Mutating a nanobody against a plant ribonuclease

The target is a ribonuclease T2 family protein from Medicago truncatula.

Target sequence: MAAPRYHHLTRTDQWPPAACINSFRRCKHPIPKYFTLHGLWPSNRALPHPEWCTPPLFDPNEIVGLVSKLSVEWPNLFGADEILWRHQWEKHGSCTPFKEYDYFKLGIELMEEFNLTAILENNAIIPRVAPYRTQDISDAIEYSNLGVKPSLICVGVFLTEIKLCLDPLAQKYKVCPYLSKNCPNKLHLST

Starting nanobody, numbered sequentially like the target: QVQLVESGGGLVQAGGSLRLSCAASGFTGRIVHSGWYRQAPGKEREFVAAIYWKGDLIYYADSVKGRFTISRDNAKNTVYLQMNSLKPEDTAVYYCAVYVTEDDLFPEYKEYWGQGTQVTVSS

Modelled complex:
Amino acid sequence: MAAPRYHHLTRTDQWPPAACINSFRRCKHPIPKYFTLHGLWPSNRALPHPEWCTPPLFDPNEIVGLVSKLSVEWPNLFGADEILWRHQWEKHGSCTPFKEYDYFKLGIELMEEFNLTAILENNAIIPRVAPYRTQDISDAIEYSNLGVKPSLICVGVFLTEIKLCLDPLAQKYKVCPYLSKNCPNKLHLST
Amino acid sequence: QVQLVESGGGLVQAGGSLRLSCAASGFTGRIVHSGWYRQAPGKEREFVAAIYWKGDLIYYADSVKGRFTISRDNAKNTVYLQMNSLKPEDTAVYYCAVYVTEDDLFPEYKEYWGQGTQVTVSS
């Protein structure tokens, strides 16, 4: 396997109710009330990140056996799932040393190994009207078996994404080189 | 190259007003939301205000509610912070942040920060 030409992988999970508020596009219904994978992105410490390293282009036949899990864990909130998977492979996955099947399987495995919805629920953090202390969200993840401080991304007062970083081959989690500070002291996990 | 240029900082007496501007250029796509943050010496950067560009949803930190107003100008890719009734504890370097997406179908936000503008409020 060739040496990766990037510094880390960024796992970006999204909270679909908030992602739908932020988008200029309308979401499909029902909107998932659990974290879904936005993407798994080869990343440098600073811009630019590697993108669009095709070939190879996306071949849906390579991931047929993963579709049922991908549809739950890595859905397109705004349209057909395959359109998202093509975009994520060609823009991001093509810049990794992984083959297409292994790239998508890795995304599923990361989501299932450390399921952020379950981690937060185990700490009594569920979607509701009342806010949570941002530190409680961060602590729930850091003090889980995942063991690293997350990067929390808010839009206004709504928690929208959680970013986690891994080494370039996704063998170990590490603290992201940059932790966003855009969340207020109290945030909402929206319903 | 993406550039965020803050302006409008300076020295002002308590009770005074300042208007900060942050002009963004050199990016592809459009701004989805933007915000103002501040950092006093020896303290961590803290949230001040944010605005969604889609529907002008606006949020403020409790410490600035009723005194500060955030706004934006789509045509100029500029976000503003009107700061009234300034207090010495508002003294800080003020940073703007913008979140840009190049792809409306699959918004992947890129976070850009300005270099900051000093606001000093004398008693």
């Amino acid at each position: 396997m060739a040496a990766p030409r990037y510094h880390h992988l960024t796992r970006t999970d999204q909270w679909p109710p908030a992602a739908c508020i932020n988008s200029f596009r309308r979401c499909k219904h029902p909107i998932p009330k659990y974290f879904t994978l936005h993407g798994l992105w080869p990343s440098n410490r600073a811009l630019p990140h590697p993108e669009w390293c095709t070939p190879p282009l996306f071949d849906p036949n390579e991931i047929v056996g993963l579709v049922s899990k991908l549809s739950v864990e890595w859905p397109n909130l705004f349209g057909a799932d395959e359109i998202l998977w093509r975009h994520q492979w060609e823009k991001h996955g093509s810049c990794t040393p992984f083959k297409e099947y292994d790239y998508f399987k890795l995304g599923i495995e990361l989501m299932e190994e450390f399921n952020l919805t379950a981690i937060l629920e185990n700490n009594a953090i569920i979607p509701r009207v009342a806010p949570y202390r941002t530190q409680d969200i961060s602590d729930a993840i850091e003090y889980s078996n995942l063991g690293v401080k997350p990067s929390l991304i808010c839009v206004g007062v709504f928690l929208t994404e959680i970013k986690l970083c891994l080494d370039p081959l996704a063998q170990k989690y590490k603290v992201c080189p940059y932790l966003s500070k855009n969340c207020p002291n109290k945030l909402h996990l929206s319903t | 190259q993406v550039q965020l240029v803050e302006s409008g900082g300076g020295l002002v007496q308590a009770g005074g007003s300042l208007r900060l501007s942050c002009a963004a250029s050199g990016f592809t796509g459009r701004i989805v939301h933007s915000g103002w943050y501040r950092q006093a010496p020896g303290k961590e950067r803290e949230f001040v205000a944010a605005i969604y560009w889609k529907g002008d949803l606006i949020y403020y930190a409790d410490s600035v509610k009723g005194r500060f107003t955030i706004s934006r100008d789509n045509a100029k890719n500029t976000v503003y912070l009107q700061m009234n009734s300034l207090k010495p504890e508002d003294t800080a370097v003020y940073y703007c942040a913008v979140y840009v997406t190049e792809d409306d179908l699959f918004p992947e936000y890129k976070e850009y920060w300005g270099q900051g503008t000093q606001v000093t409020v004398s008693s």

Every structure and every effect on binding described here is computed rather than measured.

Leucine in place of the binder's Glu108, in CDR3: keep or toss? Toss; predicted binding worsens. The glutamate rests against the target's Trp41, forms a salt bridge with its Lys91 and hydrogen-bonds to its His92. Leucine only grazes Lys91, and losing those polar bonds probably outweighs a new contact between binder Thr101 and target Phe24.

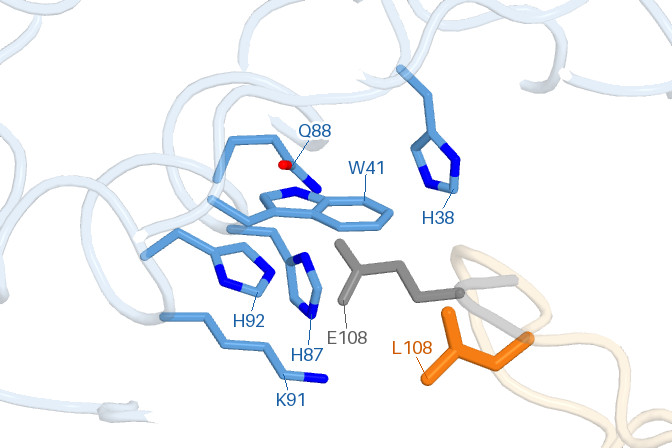
Leucine (orange) in place of Glu108 (gray), with target residues in blue, including Trp41, Lys91 and His92. Here and below, any dashes link polar atoms that lie close in one sampled model; the text counts only contacts that most of the models share.

Would you expect glycine in place of Glu108 to help the binder engage the target? No, it should hinder engagement. With no side chain, glycine makes no lasting contact, which again suggests that the glutamate's interactions matter. The starting design remains the reference, the best so far.

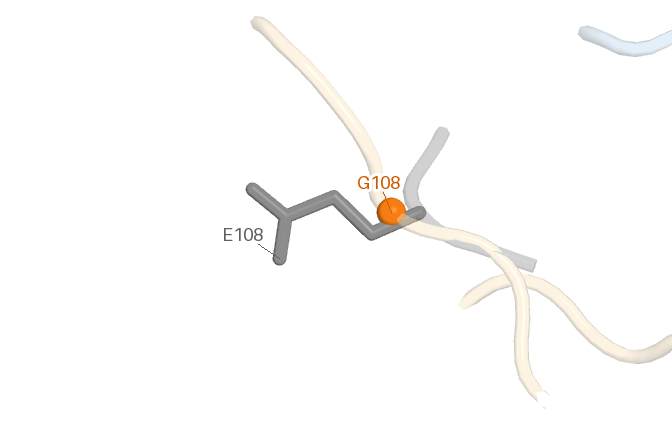
Glycine in place of Glu108, with the old binder laid onto the new pose.

Do histidines in place of the binder's Asp104 and Phe106 do anything to binding? Yes, they are predicted to weaken it. In CDR3, Phe106 nestles against target Asn76, Ile83, Leu84 and His87, whereas His106 touches and hydrogen-bonds to target His38. Position 104 goes from glancing contacts to a backbone hydrogen bond with target Arg25. Lost hydrophobic packing is a plausible cause, but this round cannot separate the mutations.

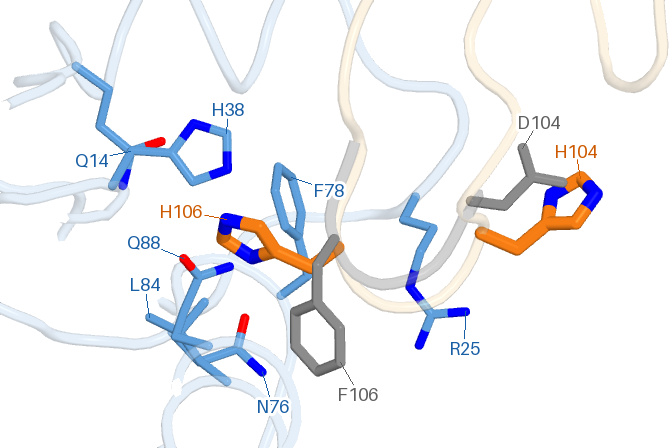
Histidines in place of Asp104 and Phe106, with target Arg25, His38 and Leu84.

Glutamine in place of the binder's Leu105: keep or toss? Keep; predicted binding improves, and this becomes the reference. Both side chains lie against target Arg25, so the contacts do not explain the gain. Perhaps a polar amide in this part of CDR3 suits that charged neighbor better.

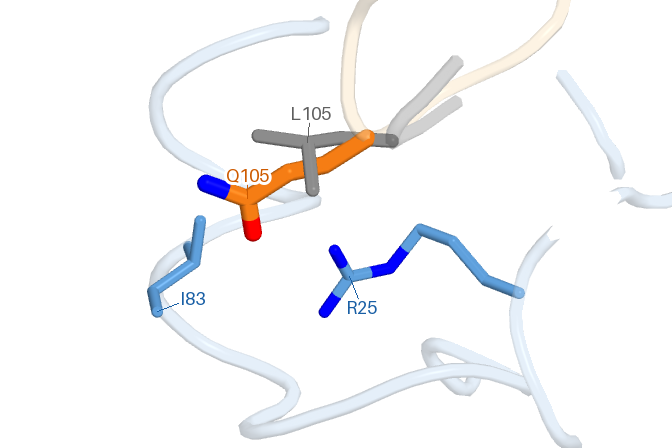
Glutamine in place of Leu105, with target Arg25 and Ile83.

Would you expect asparagine in place of Asp104 and valine in place of Pro107 to help the binder? No, they should hinder engagement severely. Position 104 skims target Arg25 either way, while position 107 trades packing against target Phe78 for a backbone hydrogen bond to target His38. The binder's Gln105, Glu108 and Tyr109 also lose interactions. Proline's rigid ring may hold CDR3 in shape, though neither mutation is tested alone.

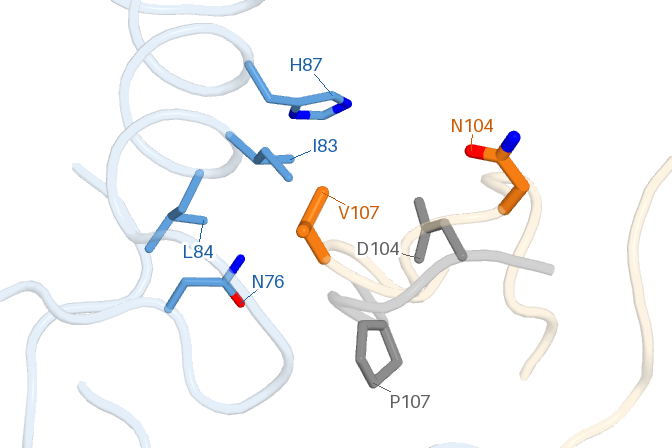
Asparagine in place of Asp104 and valine in place of Pro107, with the old binder laid onto the new pose beside target Ile83, Leu84 and His87.

Does phenylalanine in place of the binder's Tyr59, in CDR2, do anything at all? Not really; it is modelled as neutral, and the reference stands. Either ring sits against target Val157 and Phe158, so the hydroxyl seems dispensable.

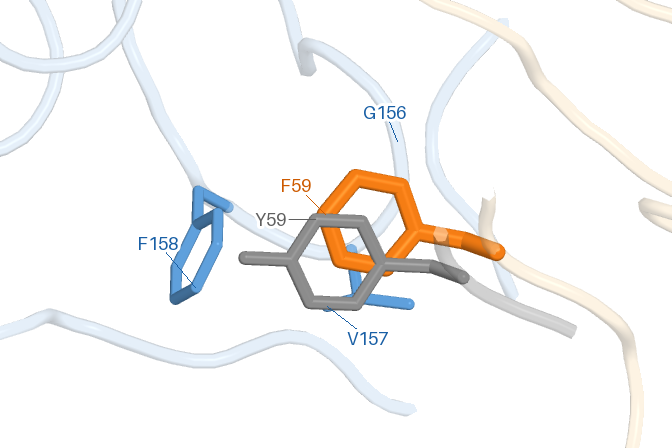
Phenylalanine in place of Tyr59, with target Gly156, Val157 and Phe158.

Lysine in place of that same Tyr59: keep or toss? Toss; computed binding worsens. Lysine reaches target Phe158 but not Val157, and binder Gln105 loses touch with target Arg25. A flexible, charged side chain probably fits this hydrophobic patch poorly.

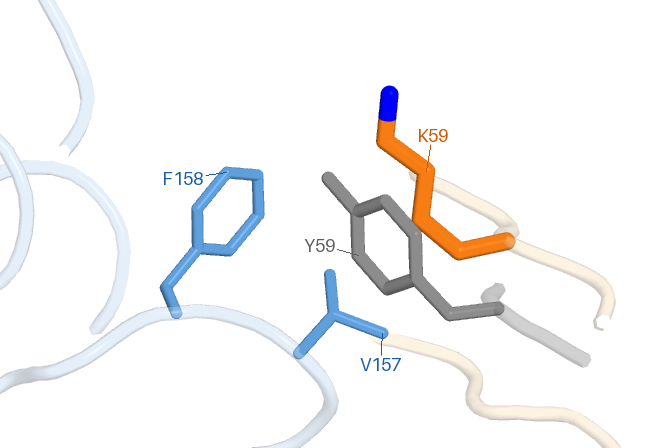
Lysine in place of Tyr59, with target Val157 and Phe158.

Would you expect leucine in place of Val32, in CDR1, to help the binder? No, it should hinder engagement. Valine touches target Asn22 and Phe24, while leucine retains only Phe24. The binder's Tyr109 loses its hydrogen bond to the Asn22 backbone, and its Glu108 ends up near the like-charged target Glu51. The extra bulk may nudge the binder out of position.

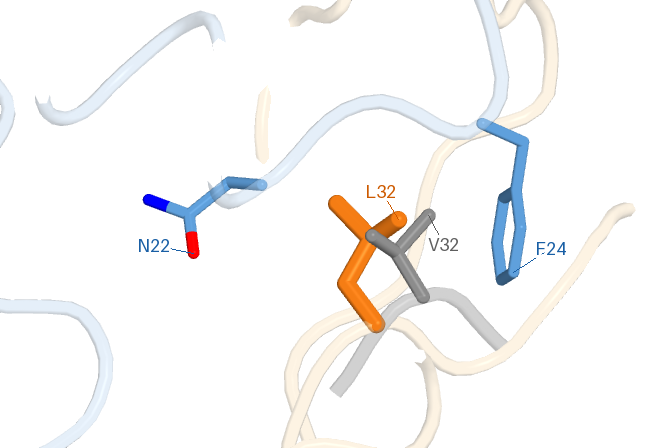
Leucine in place of Val32, with target Asn22 and Phe24.

Does glutamine in place of the binder's Phe106 affect binding? Yes, it is predicted to weaken it. The ring spans target Ile83, Leu84 and His87, but glutamine holds only Leu84. This time the mutation stands alone, supporting the idea that this helical surface favors a large hydrophobic partner.

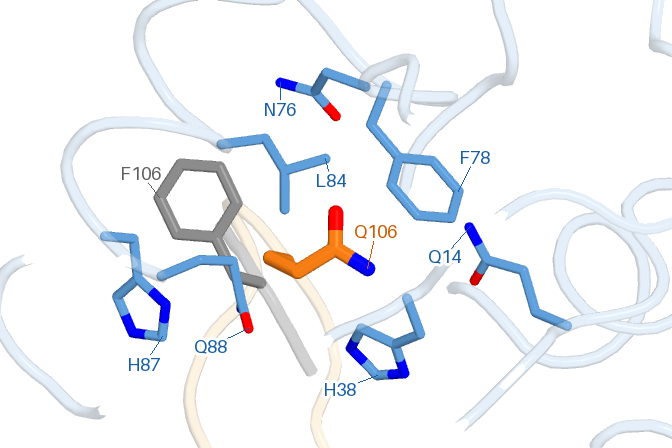
Glutamine in place of Phe106, with target Phe78, Leu84 and His87.

Histidine in place of the binder's Tyr99, in CDR3: keep or toss? Keep; modelled binding improves, giving a new reference. Tyrosine touches and hydrogen-bonds to target Asn182, whereas the smaller histidine settles against target Val155. Binder Tyr52 gains a hydrogen bond to the target's Val157 backbone, and binder Leu57 meets target Phe158. A closer fit along this stretch seems to outweigh the lost bonds, including one from framework Tyr37 to the Asn182 backbone.

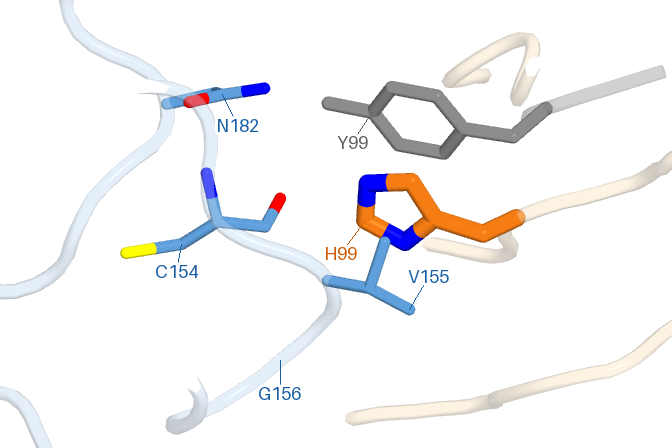
Histidine in place of Tyr99, with target Cys154, Val155, Gly156 and Asn182.

Would you expect valine in place of His33 and leucine in place of Glu111 to help the binder? Yes, they should help, and both join the reference. In CDR1, valine keeps histidine's contacts with target Val155 and Gly156. In CDR3, leucine gives up glutamate's hydrogen bond to target Asn182 and only brushes it. Valine may better match its nonpolar neighbors, but either mutation could be responsible.

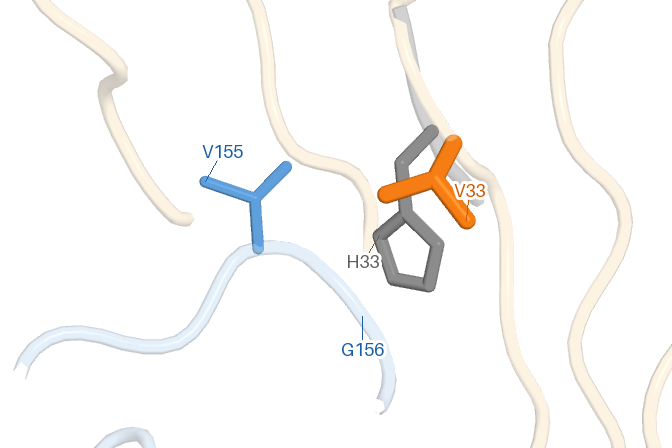
Valine in place of His33, with target Val155 and Gly156.

Does valine in place of the binder's Glu102 change anything? Not really; the prediction is neutral, and the reference stays. Neither side chain at this CDR3 position holds a contact with the target, which probably explains the indifference.

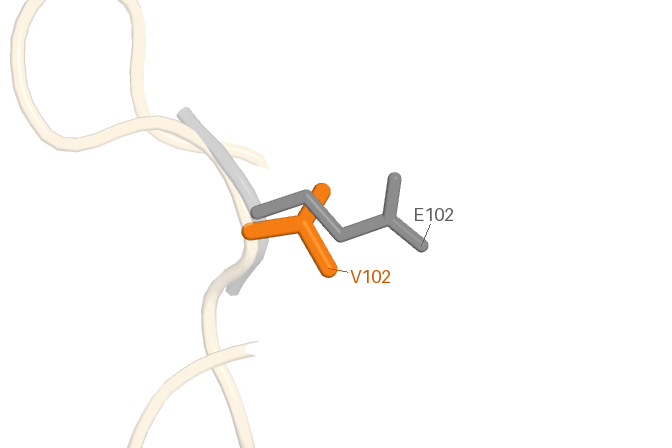
Valine in place of Glu102, with no target residue near enough to draw.

Valine in place of the binder's Tyr59: keep or toss? Either; predicted binding is about the same, so the reference retains tyrosine. Valine lacks tyrosine's contact with target His188 but still covers Val157 and Phe158. Together with the phenylalanine and lysine rounds, this suggests that hydrophobic contact matters more here than a ring.

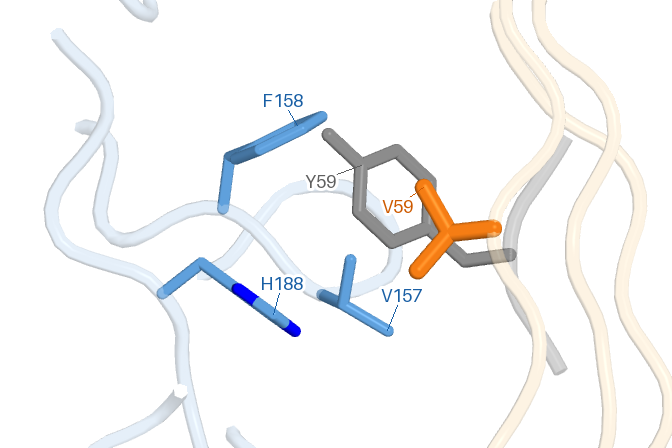
Valine in place of Tyr59, with target Val157, Phe158 and His188.

Would you expect proline in place of Arg30 and leucine in place of Thr101 to help the binder? No, modelled engagement seems unaffected, and neither is carried forward. These CDR1 and CDR3 positions lean on target Phe24 before and after. New contacts elsewhere, including a salt bridge from binder Asp62 to target Lys186, bring no evident net gain.

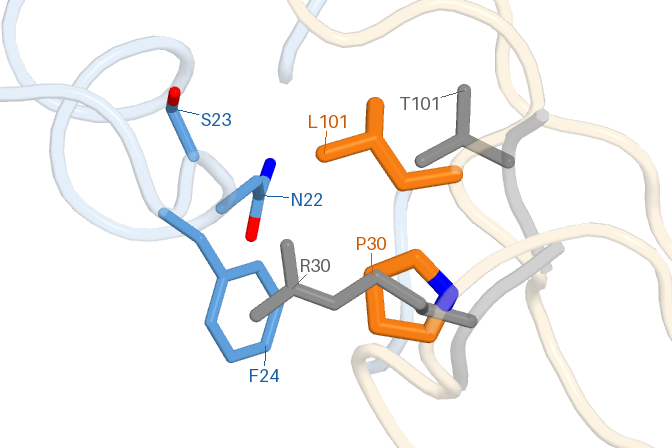
Proline in place of Arg30 and leucine in place of Thr101, with target Asn22, Ser23 and Phe24.

Does serine in place of the binder's Tyr109 do anything to binding? Yes, it is predicted to weaken it greatly. Tyrosine bridges target Asn22 and Val155, while serine scarcely reaches Val155. Binder His99 also loses its hydrogen bond to the target's Cys154 backbone, and binder Asp104 and Gln105 come away from target Arg25. The large ring may brace much of CDR3.

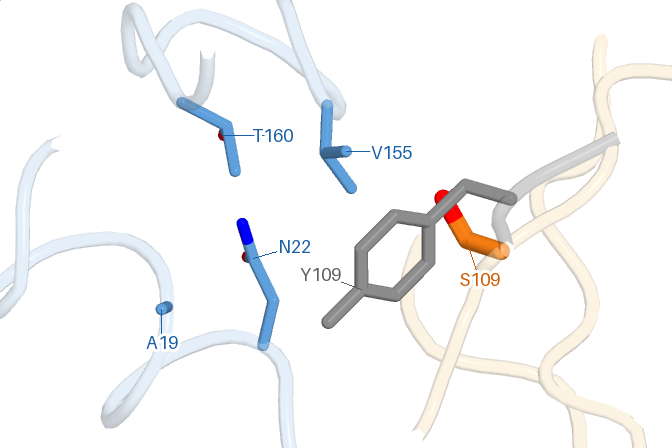
Serine in place of Tyr109, with target Ala19, Asn22, Val155 and Thr160.

The best design overall carries Val33, His99, Gln105 and Leu111, and is predicted to bind far better than the start, with a confidently modelled interface.

Final sequence: QVQLVESGGGLVQAGGSLRLSCAASGFTGRIVVSGWYRQAPGKEREFVAAIYWKGDLIYYADSVKGRFTISRDNAKNTVYLQMNSLKPEDTAVYYCAVHVTEDDQFPEYKLYWGQGTQVTVSS

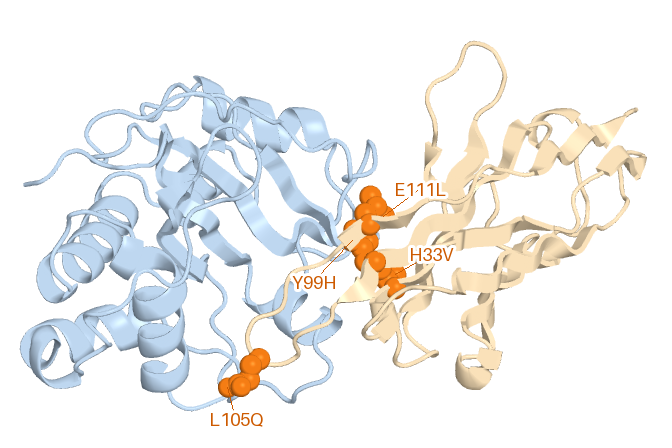
The final complex, with the target pale blue, the binder pale orange and the side chains that differ from the start as orange spheres.

So what does this target want from a binder? Along its stretch from Cys154 to Phe158, the predictions favor nonpolar packing combined with hydrogen bonds to the target backbone. The binder's Tyr52 and compact His99 supply those bonds, while position 59 accepts tyrosine, phenylalanine or valine. The binder's Val33 and Leu111 are supported only as a pair.

In CDR3, the predictions favor large rings: Phe106 against target Ile83, Leu84 and His87, and Tyr109 between target Asn22 and Val155. They also favor polar Gln105 beside target Arg25, and probably Pro107 against target Phe78. Binder Glu108 is preferred over leucine or glycine, although its early contacts are not evident in the final complex. On the binder, the predictions argue against lysine at 59, extra bulk at 32, polar replacements at 106 and a small side chain at 109.